The target is HIT domain-containing protein, from Katanobacteria.

Target sequence: MGVDMNDCIFCKIARGELHSYKIWENDDFVAFLSLYPETEGMTIVIPKEHIPSYFLEVDDEVVCELMIAAKEVARILDTKLDNVLRTKVVFEGLEIDHLHAKLYPKYRGAVPEQTGANMATEDVLKKIADKINN

Starting binder, the first parent: SLEEIIEEMKELFRSMPGDAGERRLEILEAAVEAGETAEEILERFRELAQERGEEADAWFAQFFEQRLEELEQQ

Co-folded model of the target and the binder:
Amino acid sequence: MGVDMNDCIFCKIARGELHSYKIWENDDFVAFLSLYPETEGMTIVIPKEHIPSYFLEVDDEVVCELMIAAKEVARILDTKLDNVLRTKVVFEGLEIDHLHAKLYPKYRGAVPEQTGANMATEDVLKKIADKINN
Amino acid sequence: SLEEIIEEMKELFRSMPGDAGERRLEILEAAVEAGETAEEILERFRELAQERGEEADAWFAQFFEQRLEELEQQ
């Protein structure tokens, strides 16, 4: 039976079947902007191959490779976005069963009431992606 | 078809960890049984994304919208 049971929403992004604002890519990983950003420029980094999100079952080498990819993406966010203090990196996986890192740029002078994130509009996402990629 | 898109959405919800997809499946199935239009179903998932604050729900809404747009262009 050749049916692929790993057709999750992030797999569709990695294969280009679901549109995303990609900001970085190498042979094994891709990074794209969050649709529900808690901070401006919030980014998700995933392996292109489907790897389940339960962190304790992920091979150590893959964990390391993901962290190195996340570090490179954080460098891009911290340099291309204005006034970033540093980017926070978080692993989770309770809703999407595809290994990912969430990157949150933290800005100098940011107020603590950045709760209640909202879905980003296409115009906002395009503007941020253009700033990062150009 | 819309029916194919709805089945794709159900598969995405079933792929979620543990029982996270059960509420999403219930909402989708109720909307279909009630005869809601594709636009009404899309709006339900946009509202769910807003209420839940979850990345997953934002991507589900985006996927549904994209598939509906692709269907219109056939």
């Amino acid at each position: 039976m050749g049916v692929d049971m790993n057709d999750c929403i992030f797999c569709k992004i990695a294969r280009g079947e679901l549109h995303s604002y990609k900001i970085w890519e190498n042979d094994d990983f891709v990074a794209f902007l969050s649709l529900y950003p808690e901070t401006e420029g919030m980014t998700i980094v995933i392996p292109k191959e489907h790897i389940p999100s339960y962190f304790l079952e992920v091979d150590d080498e893959v964990v390391c490779e993901l962290m190195i990819a996340a570090k490179e993406v954080a460098r891009i966010l911290d340099t291309k976005l204005d006034n970033v203090l540093r980017t926070k990196v978080v692993f989770e996986g309770l809703e999407i069963d595809h290994l990912h890192a969430k990157l949150y740029p933290k800005y100098r002078g940011a107020v603590p009431e950045q709760t209640g994130a909202n879905m980003a509009t296409e115009d906002v996402l395009k503007k941020i992606a253009d700033k990062i990629n150009n | 078809s819309l029916e194919e898109i709805i089945e794709e959405m159900k598969e995405l919800f079933r792929s979620m960890p543990g029982d996270a997809g059960e509420r999403r499946l219930e909402i989708l199935e109720a909307a279909v049984e009630a005869g809601e239009t594709a636009e009404e179903i899309l709006e339900r998932f946009r509202e769910l994304a807003q209420e839940r604050g979850e990345e997953a729900d934002a991507w589900f809404a985006q996927f549904f919208e994209q598939r509906l747009e692709e269907l219109e262009q056939q």

Every structure and every binding outcome on this page is computed; none has been measured.

## Candidate 1: F60L/F63R

Both replacements fall on helix 4 of the binder. In the parent, F60 packs against the target's I9, while F63 covers the target's I9, K12 and L18.

On the matter of F60L/F63R, binding is predicted to suffer, and the parent stays. L60 has only a faint contact with I9. R63 still lies over the same three residues and hydrogen-bonds to the backbone of the target's E17, but it brings a positive charge close to K12. That repulsion is a likely part of the cost, though the pair doesn't show which replacement matters more.

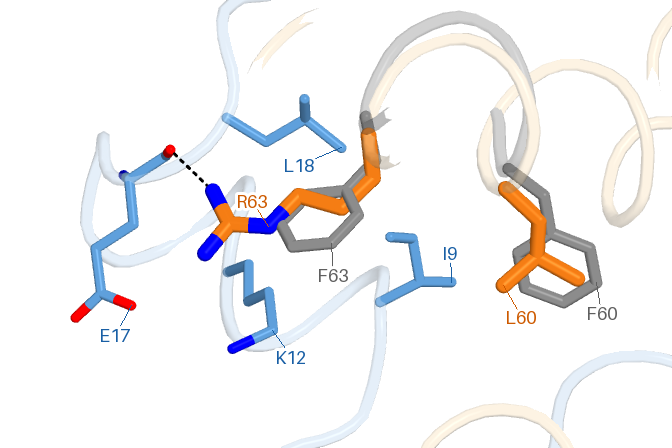
F60L/F63R with the target's I9, K12, E17 and L18; the old side chains are gray, the new ones orange and the target's residues blue. These views use one predicted model apiece and draw its polar contacts as dashes; the text goes by what most predictions agree on, which may be fewer bonds.

## Candidate 2: A49G/A56V

A49, on helix 3, only grazes the target's Y36 and M119. A56, on helix 4, packs against the target's I96.

Binding after A49G/A56V is weaker by prediction, so the parent is kept. G49 forms a hydrogen bond from its own backbone to Y36, and V56 reaches E95 as well as I96. The modelled contacts look no poorer than before, so they don't explain the result.

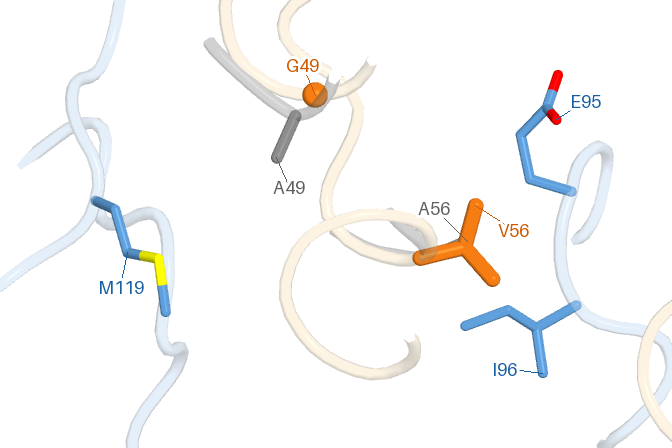
A49G/A56V with the target's E95, I96 and M119.

## Candidate 3: E54S/W59L

E54, in the loop before helix 4, packs against the target's E95, with two negative charges close together. W59, on helix 4, spreads over the target's I13, L18, S20, F32 and L35.

The E54S/W59L substitution is predicted to enhance affinity for the target, and this candidate becomes the parent. S54 now hydrogen-bonds to E95. L59 gives up L18, S20 and F32 but gains I9 and F10. Removing the clash of charges at E95 probably helps; how much the smaller L59 adds can't be separated.

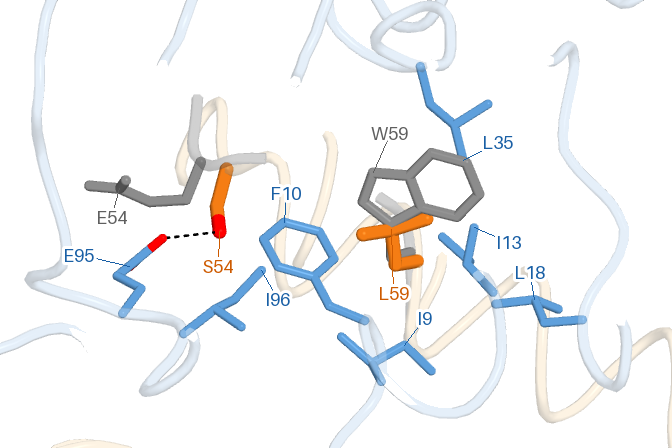
E54S/W59L with the target's I9, F10, I13, L18, L35, E95 and I96.

## Candidate 4: L12W/F60Y

L12, on helix 1, packs against the target's C8, I9 and K12. F60 sits on I9.

On the matter of L12W/F60Y, binding suffers badly in the prediction, and the parent stays. W12 keeps all three of its neighbors and adds a hydrogen bond to the backbone of the target's D7, and Y60 still touches I9. The contacts therefore don't account for so large a loss. The extra bulk of tryptophan may be hard to fit, but that is only a guess.

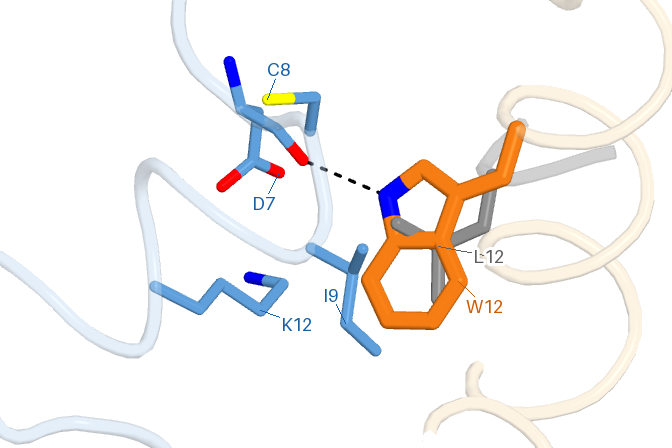
L12W with the target's D7, C8, I9 and K12.

## Candidate 5: L59Q/Q62A

L59 packs against the target's I9, F10, I13 and L35. One turn along helix 4, Q62 packs against L18 and L35 and hydrogen-bonds to the backbone of H19.

Binding after L59Q/Q62A is predicted to be about the same, and the parent is retained. Q59 keeps I9 and L35 but loses F10 and I13, while A62 is left with slight contacts and no hydrogen bond. Apparently the contacts given up here are worth little, or the two changes offset each other.

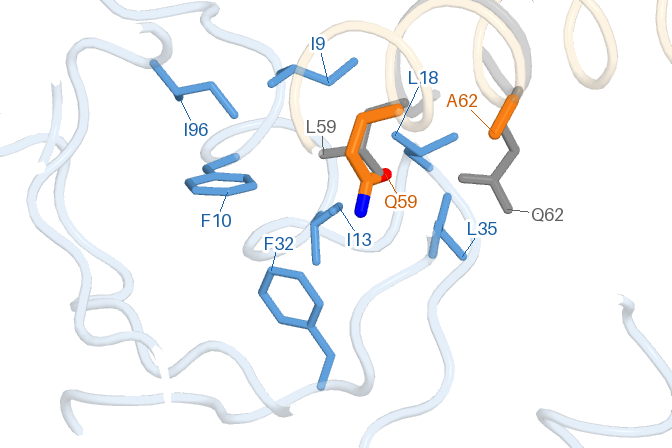
L59Q/Q62A with the target's I9, F10, I13, L18, F32, L35 and I96.

## Candidate 6: S15A/F60L

S15, near the end of helix 1, lies at the edge of the target's C8 and D97. F60 again packs on I9.

The S15A/F60L substitution reduces affinity for the target, according to the model, and the parent stays. A15 keeps a marginal contact with D97, and L60 has little left of I9. The thinner cover over I9 is a plausible cause, since S15 had little to lose.

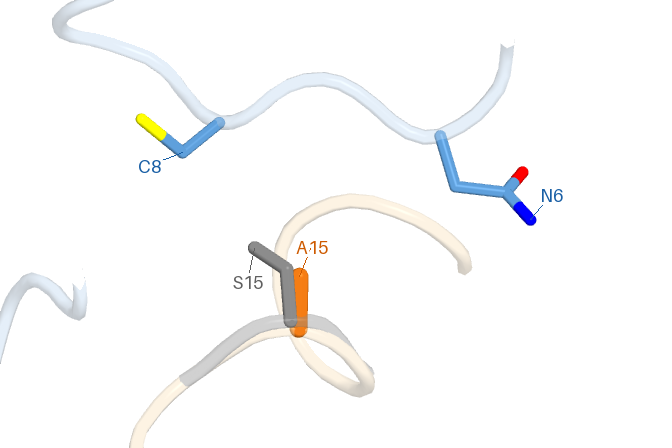
S15A with the target's N6 and C8.

## Candidate 7: E55D/F60Q

E55, at the start of helix 4, hydrogen-bonds to the target's S34 and to the backbone of L35 and Y36, and packs against S34 and I44. F60 packs on I9.

On the matter of E55D/F60Q, binding is expected to suffer, and the parent is unchanged. D55 holds on to S34, I44 and the backbone of L35 but loses that of Y36. Q60 still touches I9, now with a polar side chain. The shorter acid at 55 may explain part of the loss, and the polar group on I9 another part.

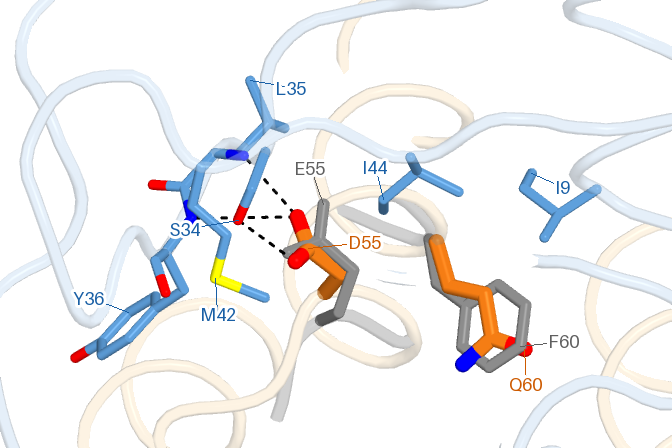
E55D/F60Q with the target's I9, S34, L35, Y36, M42 and I44.

## Candidate 8: F63A/Q66Y

F63 packs against the target's I9, K12 and L18. Q66, further along helix 4, hydrogen-bonds to the backbone of E17 and H19 and packs on L18.

Binding after F63A/Q66Y is much weaker by prediction, and the parent stays. The model doesn't place this candidate reliably on the target, so its new contacts can't be described. Losing the large aromatic side chain at 63 is a reasonable suspect, but Q66Y can't be ruled out.

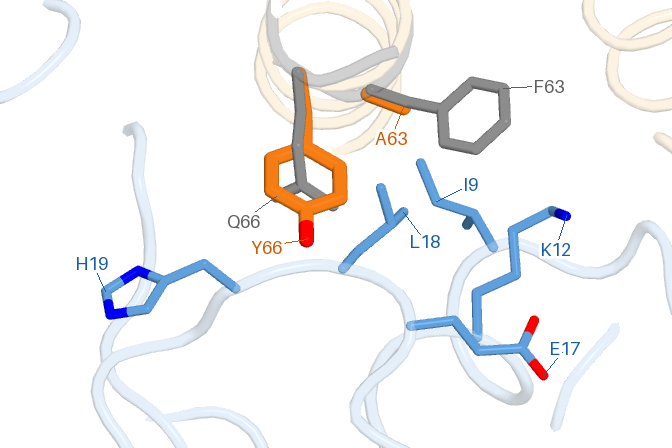
F63A/Q66Y with the target's I9, K12, E17, L18 and H19.

## Candidate 9: E55A/Q62T

E55 has the hydrogen bonds to S34 and to the backbone of L35 and Y36 described above. Q62 contacts L18, L35 and the backbone of H19.

The E55A/Q62T substitution is predicted to reduce affinity for the target sharply, and the parent is kept. A55 retains only slight contact with S34 and Y36, and T62 packs on L35 alone. The likeliest reason is that alanine can't replace the hydrogen bonds of E55's carboxylate.

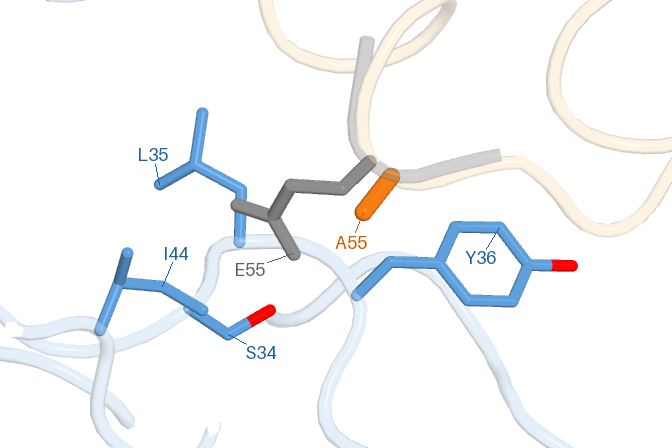
E55A with the target's S34, L35, Y36 and I44.

## Candidate 10: E11R/A49V

E11, on helix 1, has no lasting contact with the target. A49, on helix 3, makes slight contact with Y36 and M119.

On the matter of E11R/A49V, binding improves in the prediction, and this candidate becomes the parent. R11 forms a salt bridge with the target's D7, and V49 packs properly against Y36 and M119. The binder's S15, unchanged, now hydrogen-bonds to the backbone of D7. A positive charge facing an acid and a larger nonpolar side chain both make sense here, but their shares are unknown.

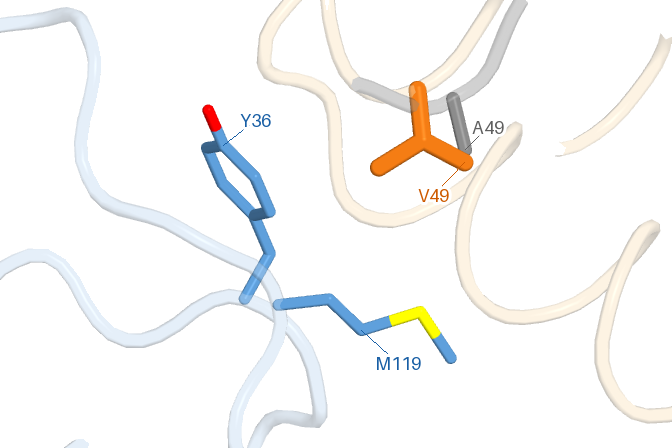
A49V with the target's Y36 and M119.

## Candidate 11: A20P/E55W

A20, on helix 2, is at the fringe of the target's L94. E55 keeps its hydrogen bonds around S34, L35 and Y36.

Binding after A20P/E55W is far weaker, the model predicts, and the parent stays. P20 has no steady contact. W55 turns to F10, I44, I96, H100 and K102 and hydrogen-bonds to E95, while the binder's R24 loses its salt bridge with E95. Broad new packing seems not to make up for the lost polar contacts of E55.

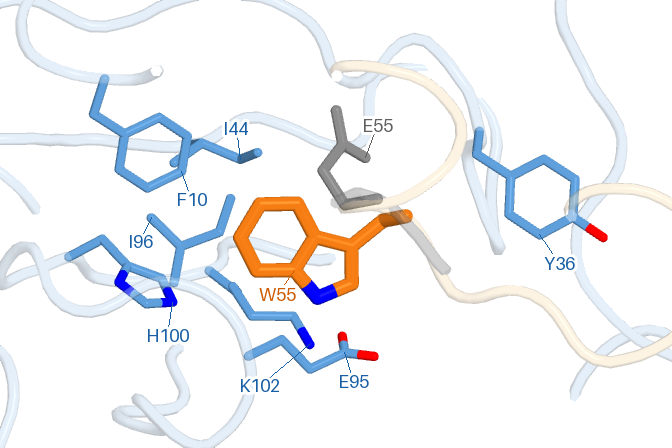
E55W with the target's F10, Y36, I44, E95, I96, H100 and K102.

## Candidate 12: R24I/F63Y/Q66T

R24, on helix 2, forms a salt bridge with the target's E95. F63 packs against I9, K12 and L18, and Q66 hydrogen-bonds to the backbone of E17 and H19.

The R24I/F63Y/Q66T substitution is expected to reduce affinity for the target, and the parent is retained. Y63 keeps its packing and gains a hydrogen bond to K12. I24 makes no steady contact, and T66 only brushes L18. The lost salt bridge and backbone hydrogen bonds probably outweigh the gain at 63.

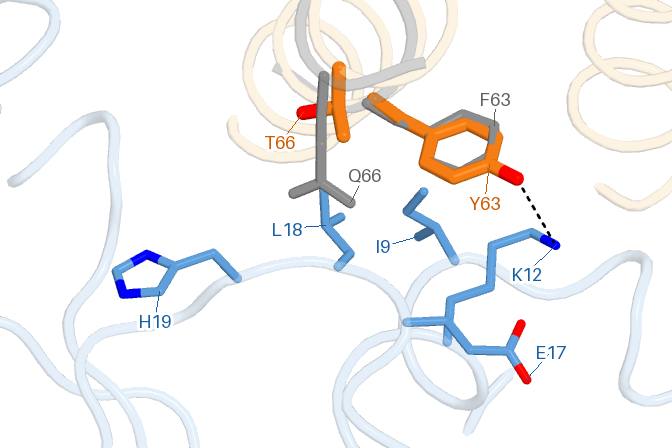
F63Y/Q66T with the target's I9, K12, E17, L18 and H19.

## Candidate 13: R11T/S54A/F60E

R11 pairs with the target's D7, S54 hydrogen-bonds to E95, and F60 packs on I9.

On the matter of R11T/S54A/F60E, binding is predicted to suffer heavily, and the parent stays. T11 and E60 have no steady contact, and A54 can only graze Y36 and E95. Three contacts go at once, including a salt bridge, which fits the size of the drop without ranking them.

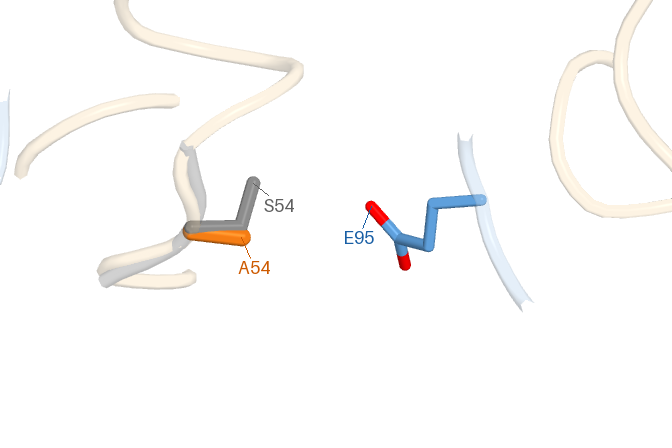
S54A with the target's E95.

## Candidate 14: S15D/E55R

S15 now packs against the target's D7 and hydrogen-bonds to its backbone. E55 still holds S34 and the backbone of L35 and Y36.

Binding after S15D/E55R is much weaker by prediction, and the parent is unchanged. D15 loses D7 and has a marginal contact with D97. R55 swings to Y36 and forms a salt bridge with the target's E38, leaving S34 and I44. One new salt bridge seems not to repay what E55 provided, and an acid at 15 is poorly suited to a spot near D7 and D97.

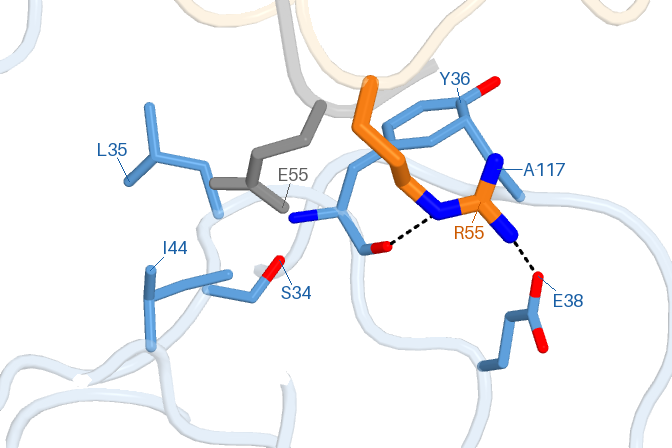
E55R with the target's S34, L35, Y36, E38, I44 and A117.

## Candidate 15: L59Q/Q62A

This pair returns on the newer parent. L59 packs against I9, F10 and L35; Q62 contacts L18, L35 and the backbone of H19.

The L59Q/Q62A substitution is again predicted to be roughly neutral with respect to affinity for the target, and the parent is kept. Q59 retains only L35, and A62 has slight contacts with L18 and L35. The same result on two parents suggests that this pair of contacts is not critical.

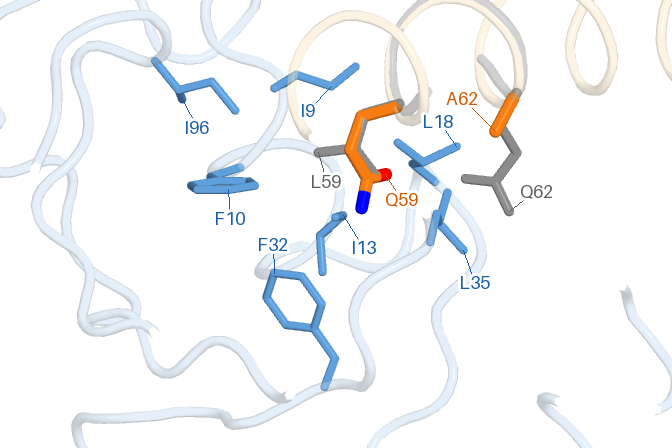
L59Q/Q62A with the target's I9, F10, I13, L18, F32, L35 and I96.

## Candidate 16: L12H/R24S

L12 packs against the target's D7, C8, I9 and K12. R24 forms its salt bridge with E95.

On the matter of L12H/R24S, binding suffers greatly in the model, and the parent stays. H12 keeps every neighbor and adds a hydrogen bond to the backbone of D7, whereas S24 has no steady contact. The lost salt bridge is the clearest deficit, though a polar ring in place of L12 may also cost something.

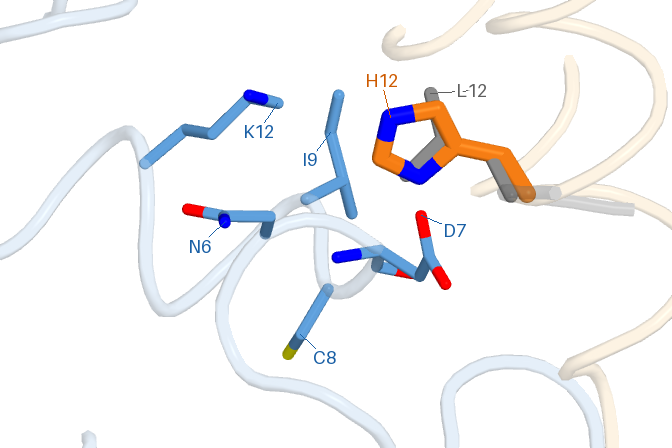
L12H with the target's N6, D7, C8, I9 and K12.

## Candidate 17: S15T/P17N/Q62A

S15 contacts D7, and P17, in the loop after helix 1, packs against the target's L94, E95, I96 and D97. Q62 has its usual contacts with L18, L35 and the backbone of H19.

Binding after S15T/P17N/Q62A is predicted to be stronger, and this candidate becomes the parent. T15 packs against M5, D7 and C8. N17 hydrogen-bonds to S53 and to the backbone of G93 and L94, and its own backbone pairs with that of E95. A62 makes only slight contacts. The new polar contacts of N17 are the likeliest source of the gain, but the trio isn't separated.

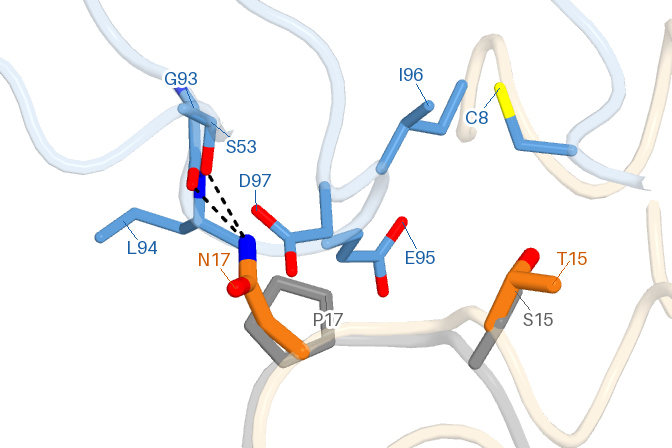
S15T/P17N with the target's C8, S53, G93, L94, E95, I96 and D97.

## Candidate 18: G53V/L59I/F60M

G53, in the loop before helix 4, just reaches the target's Y36. L59 packs against I9, F10, I13 and L35, and F60 against I9.

The G53V/L59I/F60M substitution is predicted to reduce affinity for the target severely, and the parent stays. The model finds no dependable placement for this candidate, so there are no contacts from which to argue a cause.

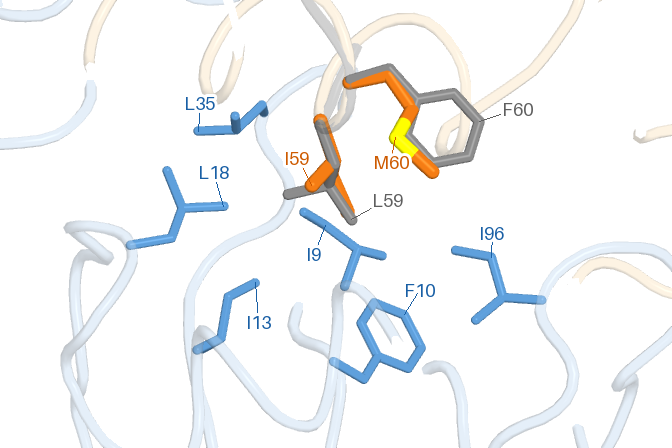
L59I/F60M with the target's I9, F10, I13, L18, L35 and I96.

## The overall best

Candidate 17 is the best of the series, with binding predicted to be far stronger than that of the starting binder. It carries E11R, S15T, P17N, A49V, E54S, W59L and Q62A.

Final sequence: SLEEIIEEMKRLFRTMNGDAGERRLEILEAAVEAGETAEEILERFRELVQERGSEADALFAAFFEQRLEELEQQ

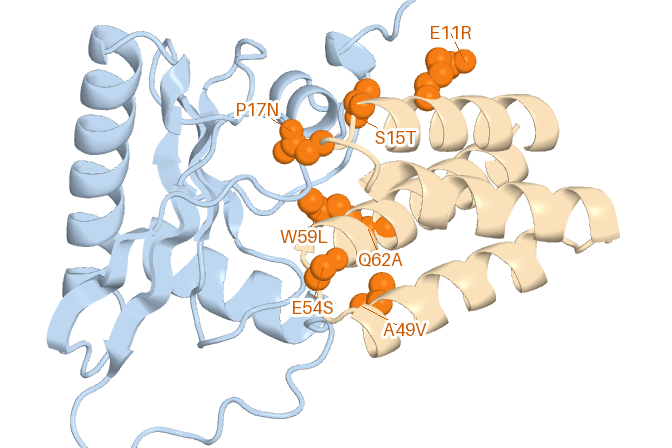
The whole final complex, with the target pale blue, the binder pale orange and the side chains that differ from the start shown as orange spheres.

## What this target wants from a binder

No replacement was tried alone, so these lessons are what the predictions favor, not settled rules.

Helix 4 carries much of the interface. Position 55 favors glutamate, whose side chain hydrogen-bonds around the target's S34, L35 and Y36: D, A, W and R all appear in weaker candidates. Position 60 favors phenylalanine on I9, since every candidate with L, Y, Q, E or M there is weaker. F63 is best kept, as R, A and Y all come with losses, and so is Q66, which reaches the backbone of E17 and H19. Positions 59 and 62 are more forgiving: leucine serves well at 59, and alanine at 62 is accepted.

The target's acids reward the right partner. Arginine suits position 11 facing D7 and position 24 facing E95, and a small polar serine at 54 suits E95 better than another acid seems to. On helix 1, leucine at 12 is favored over tryptophan or histidine, and threonine at 15 appears in the best design. Asparagine at 17 offers hydrogen bonds along the strand from G93 to E95, and valine at 49 gives Y36 something to pack against.

The things to avoid are negative charge near D7, E95 or D97, positive charge at 63 beside K12, and trading the hydrogen bonds of E55 for bulk or for a different charge.